Engineer: An aspartate in one of the target's loops meets both chains of this antibody Fv. The target is a Rhodococcus (S)-ureidoglycine aminohydrolase cupin domain-containing protein.

Its sequence: MTGPAAGVVAWESGPHIEARTADLDYHRLPDEQVIGDSVPMVGERVLGDFAGVTVGVWEIEPSVSSDVEIDEVFVVLSGDATVQFDDGTPDLELGPGSVVHVRSGQKTRWIVRDTLRKIFIAAPAT

The starting heavy and light chains: VH: EVQLQESGTELVKPGASVKISCKASGYFLTRDYMHWVKQRPEQGLEWIGYIRPGNGVTKYNEKFKVKATLTADQSSSTAYMQLNSLTSEDSAVYFCKRDRDLFIKFDYWGQGTTLTVSS VL: DIELTQSPSSLSASLGGKVTITCKASQDIYGLLGWYQHKPGKGPRLLIHYASRLQPGIPSRFRGSGSGRDYSFSISNLEGGDIATYYCLQAFSGRTFGGGTKLEIK

Predicted structure:
């Protein structure tokens, strides 16, 4: 999962944004993360920095992908996915309202069945 | 609401080629996968391949990669399958099938095109 | 190409009974497997997607389960309308149909 850009990002629209429908900036998932045939688009938008962490919105199209996680809490807004872990952590079933803490260095596989949109709260890089 | 309309029944001679069409209506093809499936009563269902109409990327079942050629025309929202060097083994019903991305959650089928190869 | 080994190739069962069909993939397909019902003269009908998810309008007496390489499908409380051939389909890389299971109800 991709973390936010470095540096301080001020909140541009006052105290509120509608995360469920916010416009995002999209890119292709890097080929090395893709498992199987489907190369998804990933959307990301940094909302701002708060108390030393970066807050943003992220989404990914249906796909199977791998990642090495950063230290992050996320809240799922919509979608349907399974996250598998290489470290013996049991599979997580994600849907709206799921709150998850993933730790830096965890190796994961994401099986996204419906476009997954989440708020992320990411710690600074070590 | 999304419908797939295939070309009609074909009667053709051995050695000829045929091109079967599948027209989609009311939907964006750039995010769709158009599949083709062969049905013979005693041999079941066989996947032939897909095309992504938005970028032209294809993938074939190895059994069919010489027999079939998949193309698409975005301006007419139509996918095509050409079958070459026809033999009696190619007599079958051919379905086009649409899903979104590579997952089978959305399952829309054409009505089927019956191909008969005979002298 | 990913192979699917579907078992058994045919079944005979009684009205009101239960049948189970299995599908084994040649590699991990990450739950990207569907179950189809196919009756003569009709197009295939998707019953279950993503291994265990019922399509809209499909009764809960149809069930699917499994992960990795190993998948299972069952029909409970069999009805005459269930006479058909059933297929698994993997959707991870290209598509592959299982060999099919003809169901008859005696």

How do they fit together?

Analyst: Every structure and effect here is predicted, with no binding measurements behind it. Numbering runs sequentially along each chain, and residues not marked heavy or light are the target's. That aspartate, D37, contacts heavy K59 and L102 and light S93 and G94. Nearby, light Y30 and F92 cover a nonpolar patch around I35 and V64, while light Y50 lies against R113.

Engineer: Where does heavy Y50→R, in CDR-H2, stand relative to the start?

Analyst: Ahead in predicted binding, so it becomes the baseline. Both side chains only graze D37, while heavy R31 gains a hydrogen bond to T115. A positive charge could suit the aspartate, but these contacts don't establish the cause.

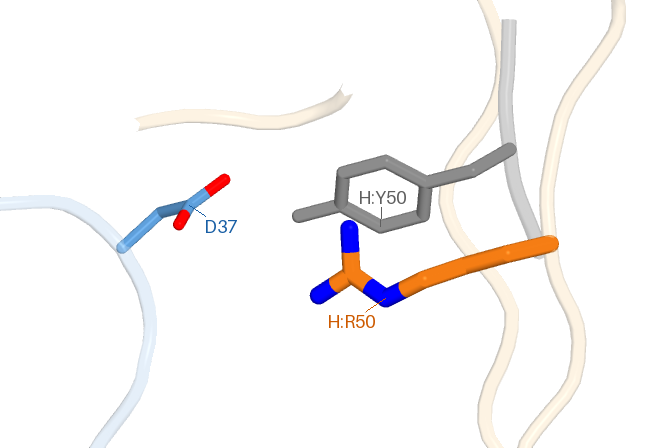
Heavy Y50→R near D37, with the old side chain gray, the new one orange and target residues blue. In every panel, a dashed line is a polar contact in that particular model; the text goes by what most predictions agree on, which may be fewer bonds.

Engineer: Heavy R31→K, in CDR-H1: good idea or bad idea?

Analyst: Neither, really. Predicted binding holds steady, and the baseline stays. The shorter lysine keeps the charge but gives up the hydrogen bond to T115, and light Y50 loses its bond to the R113 backbone. Neither bond seems essential here.

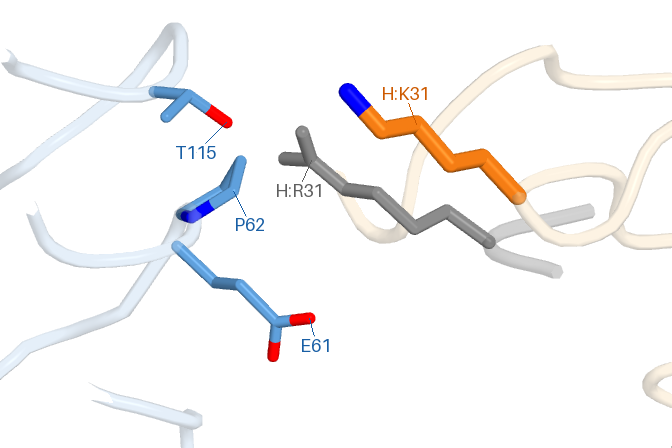
Heavy R31→K with target E61, P62 and T115.

Engineer: Rate heavy L102→V in CDR-H3 with light F92→L in CDR-L3: positive, negative or null for affinity?

Analyst: Positive, by prediction, and both carry forward. Heavy V102 settles against S38, which the leucine only brushed. Light L92 keeps the phenylalanine's contacts with I35, G36 and V64 and adds a backbone-to-backbone hydrogen bond with D37, although light S93 loses its bond to that residue. Heavy R31 trades T115 for a salt bridge with E61, and light Y30 reaches R109. Smaller side chains may let the loops sit closer, but neither mutation can be credited alone.

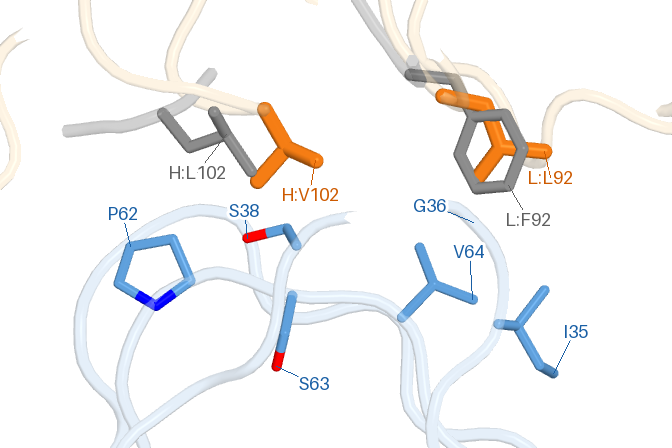
Light F92→L and heavy L102→V with target I35, G36, S38, P62, S63 and V64.

Engineer: True or false: heavy R100→L, in CDR-H3, would favor binding.

Analyst: False; predicted binding is about the same, and the baseline stands. Neither residue makes lasting contact with the target, which may be why losing the charge matters so little.

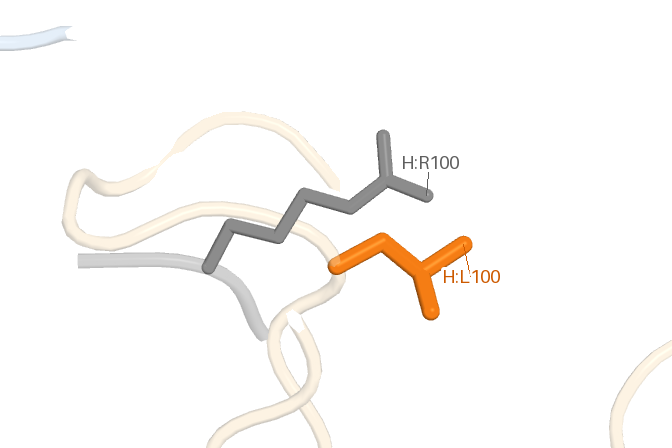
Heavy R100→L, with the old binder laid onto the new pose and no target residue close enough to draw.

Engineer: Where does light Y30→Q in CDR-L1, with light Y50→F in CDR-L2, stand against the baseline?

Analyst: Far behind in the predictions, so both are dropped. Light Y30 spreads its ring over I35, V64, R109 and I111, while light Y50 rests on R113 and hydrogen bonds to its backbone. The variant gives up one ring and the other's hydroxyl, and the model cannot place it reliably. There are no new contacts to read, and either loss could be responsible.

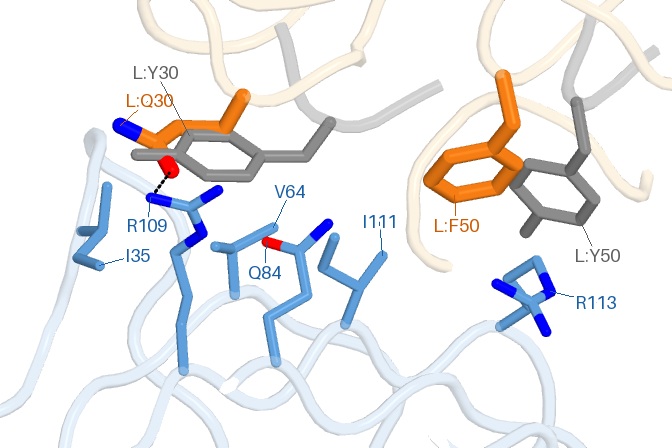
Light Y30→Q and Y50→F with target I35, V64, Q84, R109, I111 and R113.

Engineer: Is light G31→D, in CDR-L1, a good idea or a bad one?

Analyst: A bad idea; predicted binding drops, and the glycine stays. Neither residue holds a contact with the target, so the contacts offer no explanation. The loop may need glycine's backbone freedom, or the added charge may be unwelcome.

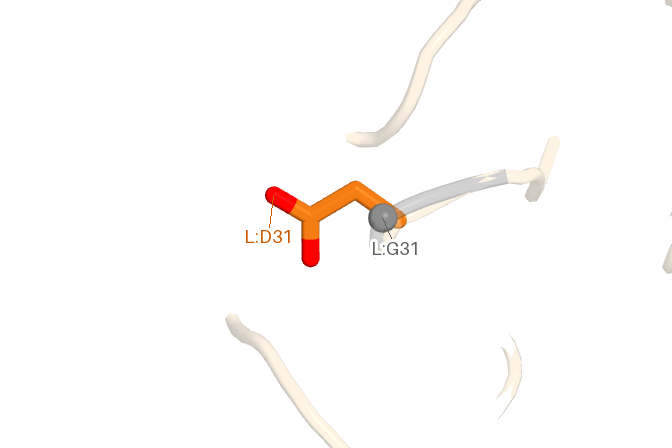
Light G31→D, with no target residue near enough to draw.

Engineer: How do you rate heavy K59→Y, in CDR-H2, together with light Y50→Q?

Analyst: Strongly negative for predicted affinity, and neither is kept. Heavy Y59 still lies against D37 but cannot form the salt bridge that lysine makes in the baseline. Light Q50 still touches R113 but loses the hydrogen bond to its backbone. Each gives up a polar interaction, and their shares of the damage can't be separated.

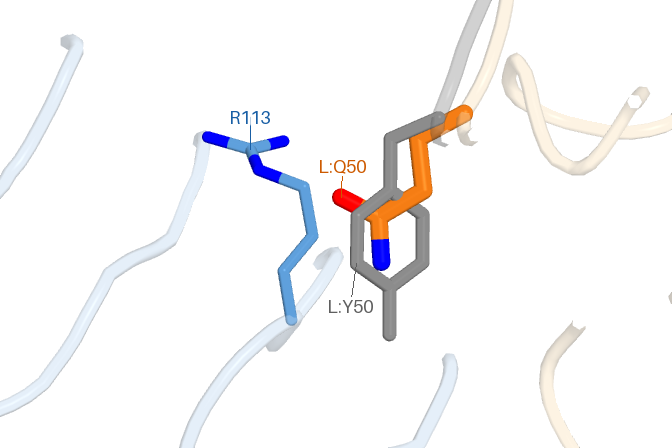
Light Y50→Q with target R113.

Engineer: True or false: light L92→Q would favor binding.

Analyst: False; it is predicted to disfavor binding heavily, and is discarded. Leucine covers I35, G36 and V64, with its backbone bonded to that of D37. With glutamine, no trustworthy binding pose emerges. A polar amide is probably a poor match for that greasy surface.

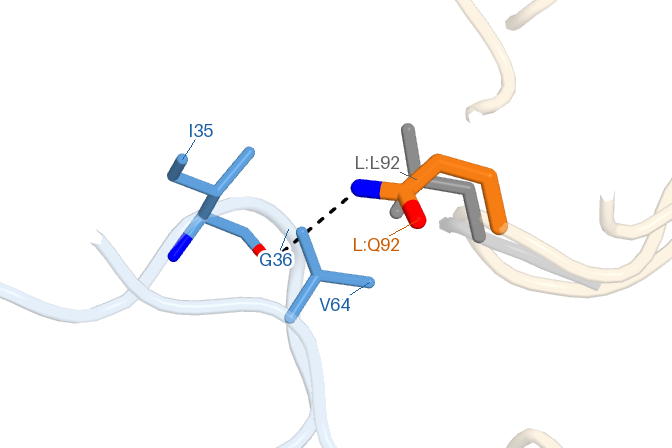
Light L92→Q with target I35, G36 and V64.

Engineer: How does light Y30→W compare with the baseline?

Analyst: It falls far behind in predicted binding, so tyrosine stays. Tryptophan keeps I35, V64, R109 and I111 and even adds Q84. However, light L92 loses V64, and heavy K59 loses its salt bridge with D37. The larger ring may shift the Fv, gaining contact locally while loosening it elsewhere.

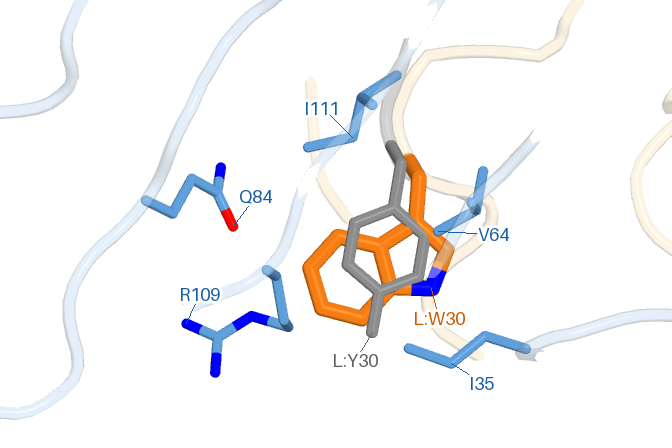
Light Y30→W with target I35, V64, Q84, R109 and I111.

Engineer: Heavy R31→Q plus light Y50→G: good idea or bad?

Analyst: Bad; modelled binding falls, and the baseline is unchanged. Heavy R31 lies against E61, forms a salt bridge with it, and hydrogen bonds to S38 and the P62 backbone. Glutamine holds none of these, and glycine at light 50 leaves R113. Heavy F103 and K105 pick up contacts with R113, apparently too little to compensate. Either mutation could account for the drop.

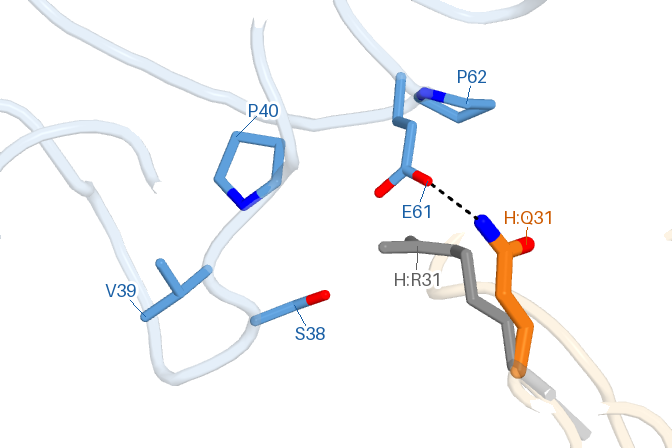
Heavy R31→Q with target S38, V39, P40, E61 and P62.

Engineer: Rate heavy D101→K, in CDR-H3, for affinity.

Analyst: Negative, most likely, going by the prediction, so it is not kept. The aspartate is near E61 in the starting design, which makes a positive charge look attractive. Yet lysine forms no salt bridge, merely skimming P62 where aspartate skims S38, and light R53 stops resting on R113. Such faint contacts explain little.

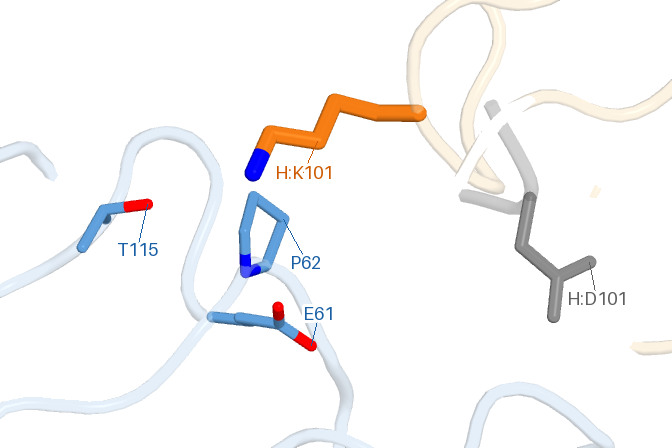
Heavy D101→K with target E61, P62 and T115, the old binder laid onto the new pose.

Engineer: True or false: the reversion heavy R50→Y would favor binding.

Analyst: False; predicted binding hardly moves, and arginine stays. In this baseline it forms a salt bridge with D37. Tyrosine instead leans on D37 and hydrogen bonds to it, and light S93 regains its own bond there, while light R53 slips off R113. The aspartate seems about equally well served either way, so arginine's earlier advantage appears to depend on its surroundings.

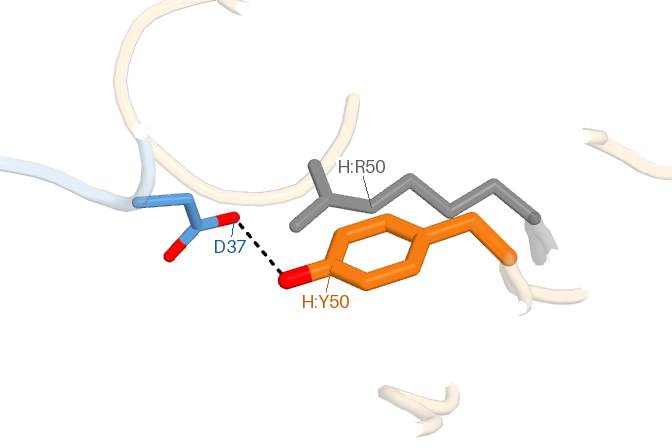
Heavy R50→Y with target D37.

Engineer: Where does light L92→V stand?

Analyst: Far behind the baseline in predicted binding, and it is set aside. The backbone bond with D37 survives, but the contacts with I35, G36 and V64 vanish, as does the salt bridge from heavy K59 to D37. Valine is nonpolar but one carbon shorter, and probably cannot reach the patch.

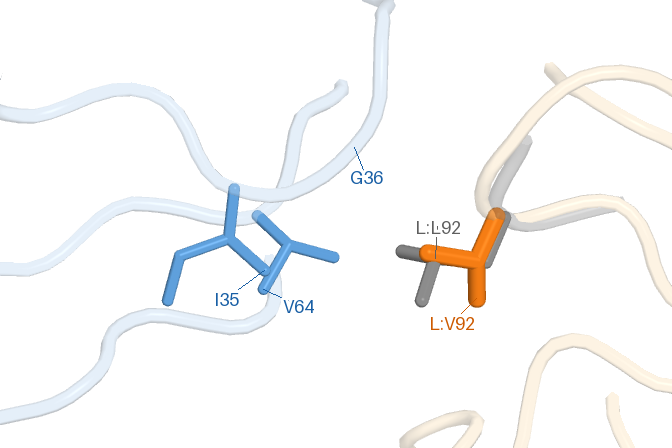
Light L92→V with target I35, G36 and V64.

Engineer: And is light L92→M a good idea or a bad one?

Analyst: Bad; predicted binding drops, though less than with valine or glutamine, and leucine remains. Methionine reaches I35 and V64 but loses G36 and the backbone bond with D37. Heavy R50 also loses its salt bridge to D37. Nonpolar character and reach seem to help, with leucine's branched shape fitting better.

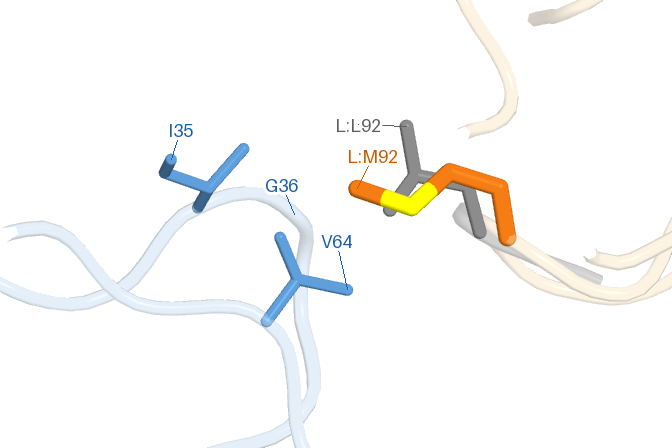
Light L92→M with target I35, G36 and V64.

Engineer: What is your rating for light A91→F, in CDR-L3?

Analyst: Positive for predicted affinity, and it becomes the baseline. Neither alanine nor phenylalanine has sustained contact with the target. Elsewhere, heavy V102 now presses on D37, while heavy R31 stops lying against E61 but keeps the salt bridge. The ring may brace the neighboring loops from within the Fv, though the contacts don't show that.

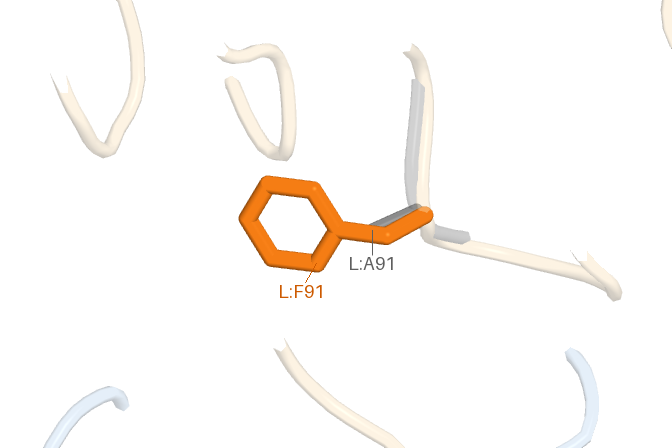
Light A91→F, with no target residue within drawing range.

Engineer: True or false: heavy R31→Y with light L32→I, in CDR-L1, would favor binding.

Analyst: False; the pair is predicted to weaken binding and is not adopted. Heavy Y31 only grazes M41 and E61, with no charge for the salt bridge, while light I32 touches V64 as leucine does. Heavy R52 comes near the like-charged R28, heavy V102 loses D37, and light L92 loses I35. The missing salt bridge is a plausible cause, but isoleucine's different branching could also disturb the fit.

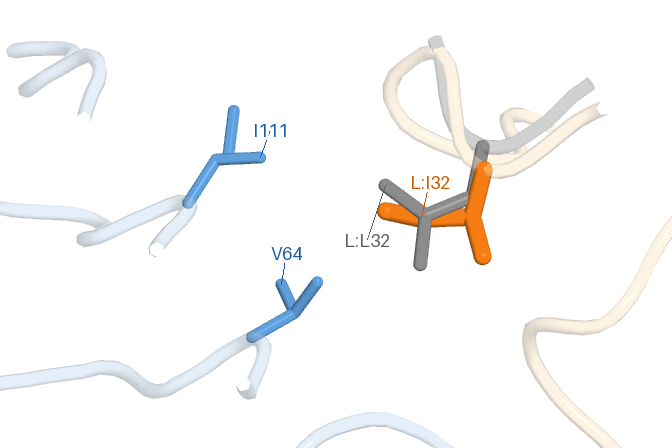
Light L32→I with target V64 and I111.

Engineer: Which design comes out best overall?

Analyst: The one combining heavy Y50→R and L102→V with light A91→F and F92→L. It is predicted to bind far better than the start, with a confidently modelled interface.

Its sequences: VH: EVQLQESGTELVKPGASVKISCKASGYFLTRDYMHWVKQRPEQGLEWIGRIRPGNGVTKYNEKFKVKATLTADQSSSTAYMQLNSLTSEDSAVYFCKRDRDVFIKFDYWGQGTTLTVSS VL: DIELTQSPSSLSASLGGKVTITCKASQDIYGLLGWYQHKPGKGPRLLIHYASRLQPGIPSRFRGSGSGRDYSFSISNLEGGDIATYYCLQFLSGRTFGGGTKLEIK

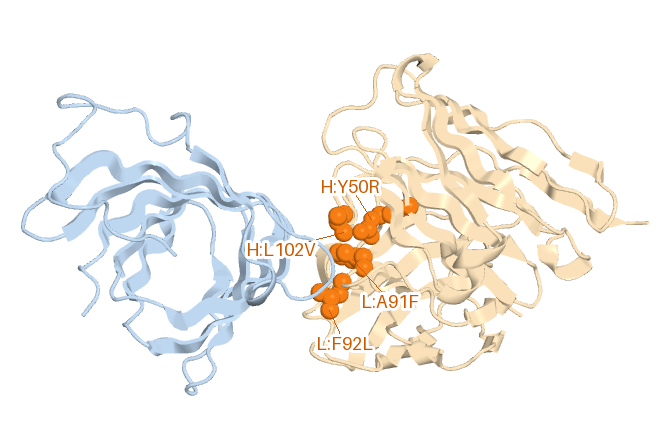
The whole final complex, with the target pale blue, the binder pale orange and side chains that differ from the start as orange spheres.

Engineer: So what does this target want from a binder?

Analyst: The predictions favor closely fitted cover for the patch at I35, V64 and I111: tyrosine at light 30 and leucine at light 92, with light L32 alongside. They favor surrounding D37 with backbone hydrogen bonds from light L92 and G94, lysine at heavy 59, and arginine or tyrosine at heavy 50. Nonpolar heavy V102 and F103 cover S38, P62 and S63, and light F91 appears to help indirectly.

Around that core, the best design pairs heavy R31 with E61, light R53 with D80, and light Y50 with R113. A positive charge at heavy 31 and tyrosine at light 50 look worth keeping, though each is removed only alongside another mutation. The predictions argue against tryptophan at light 30, a polar, shorter or unbranched replacement for light L92, aspartate at light 31 and lysine at heavy 101.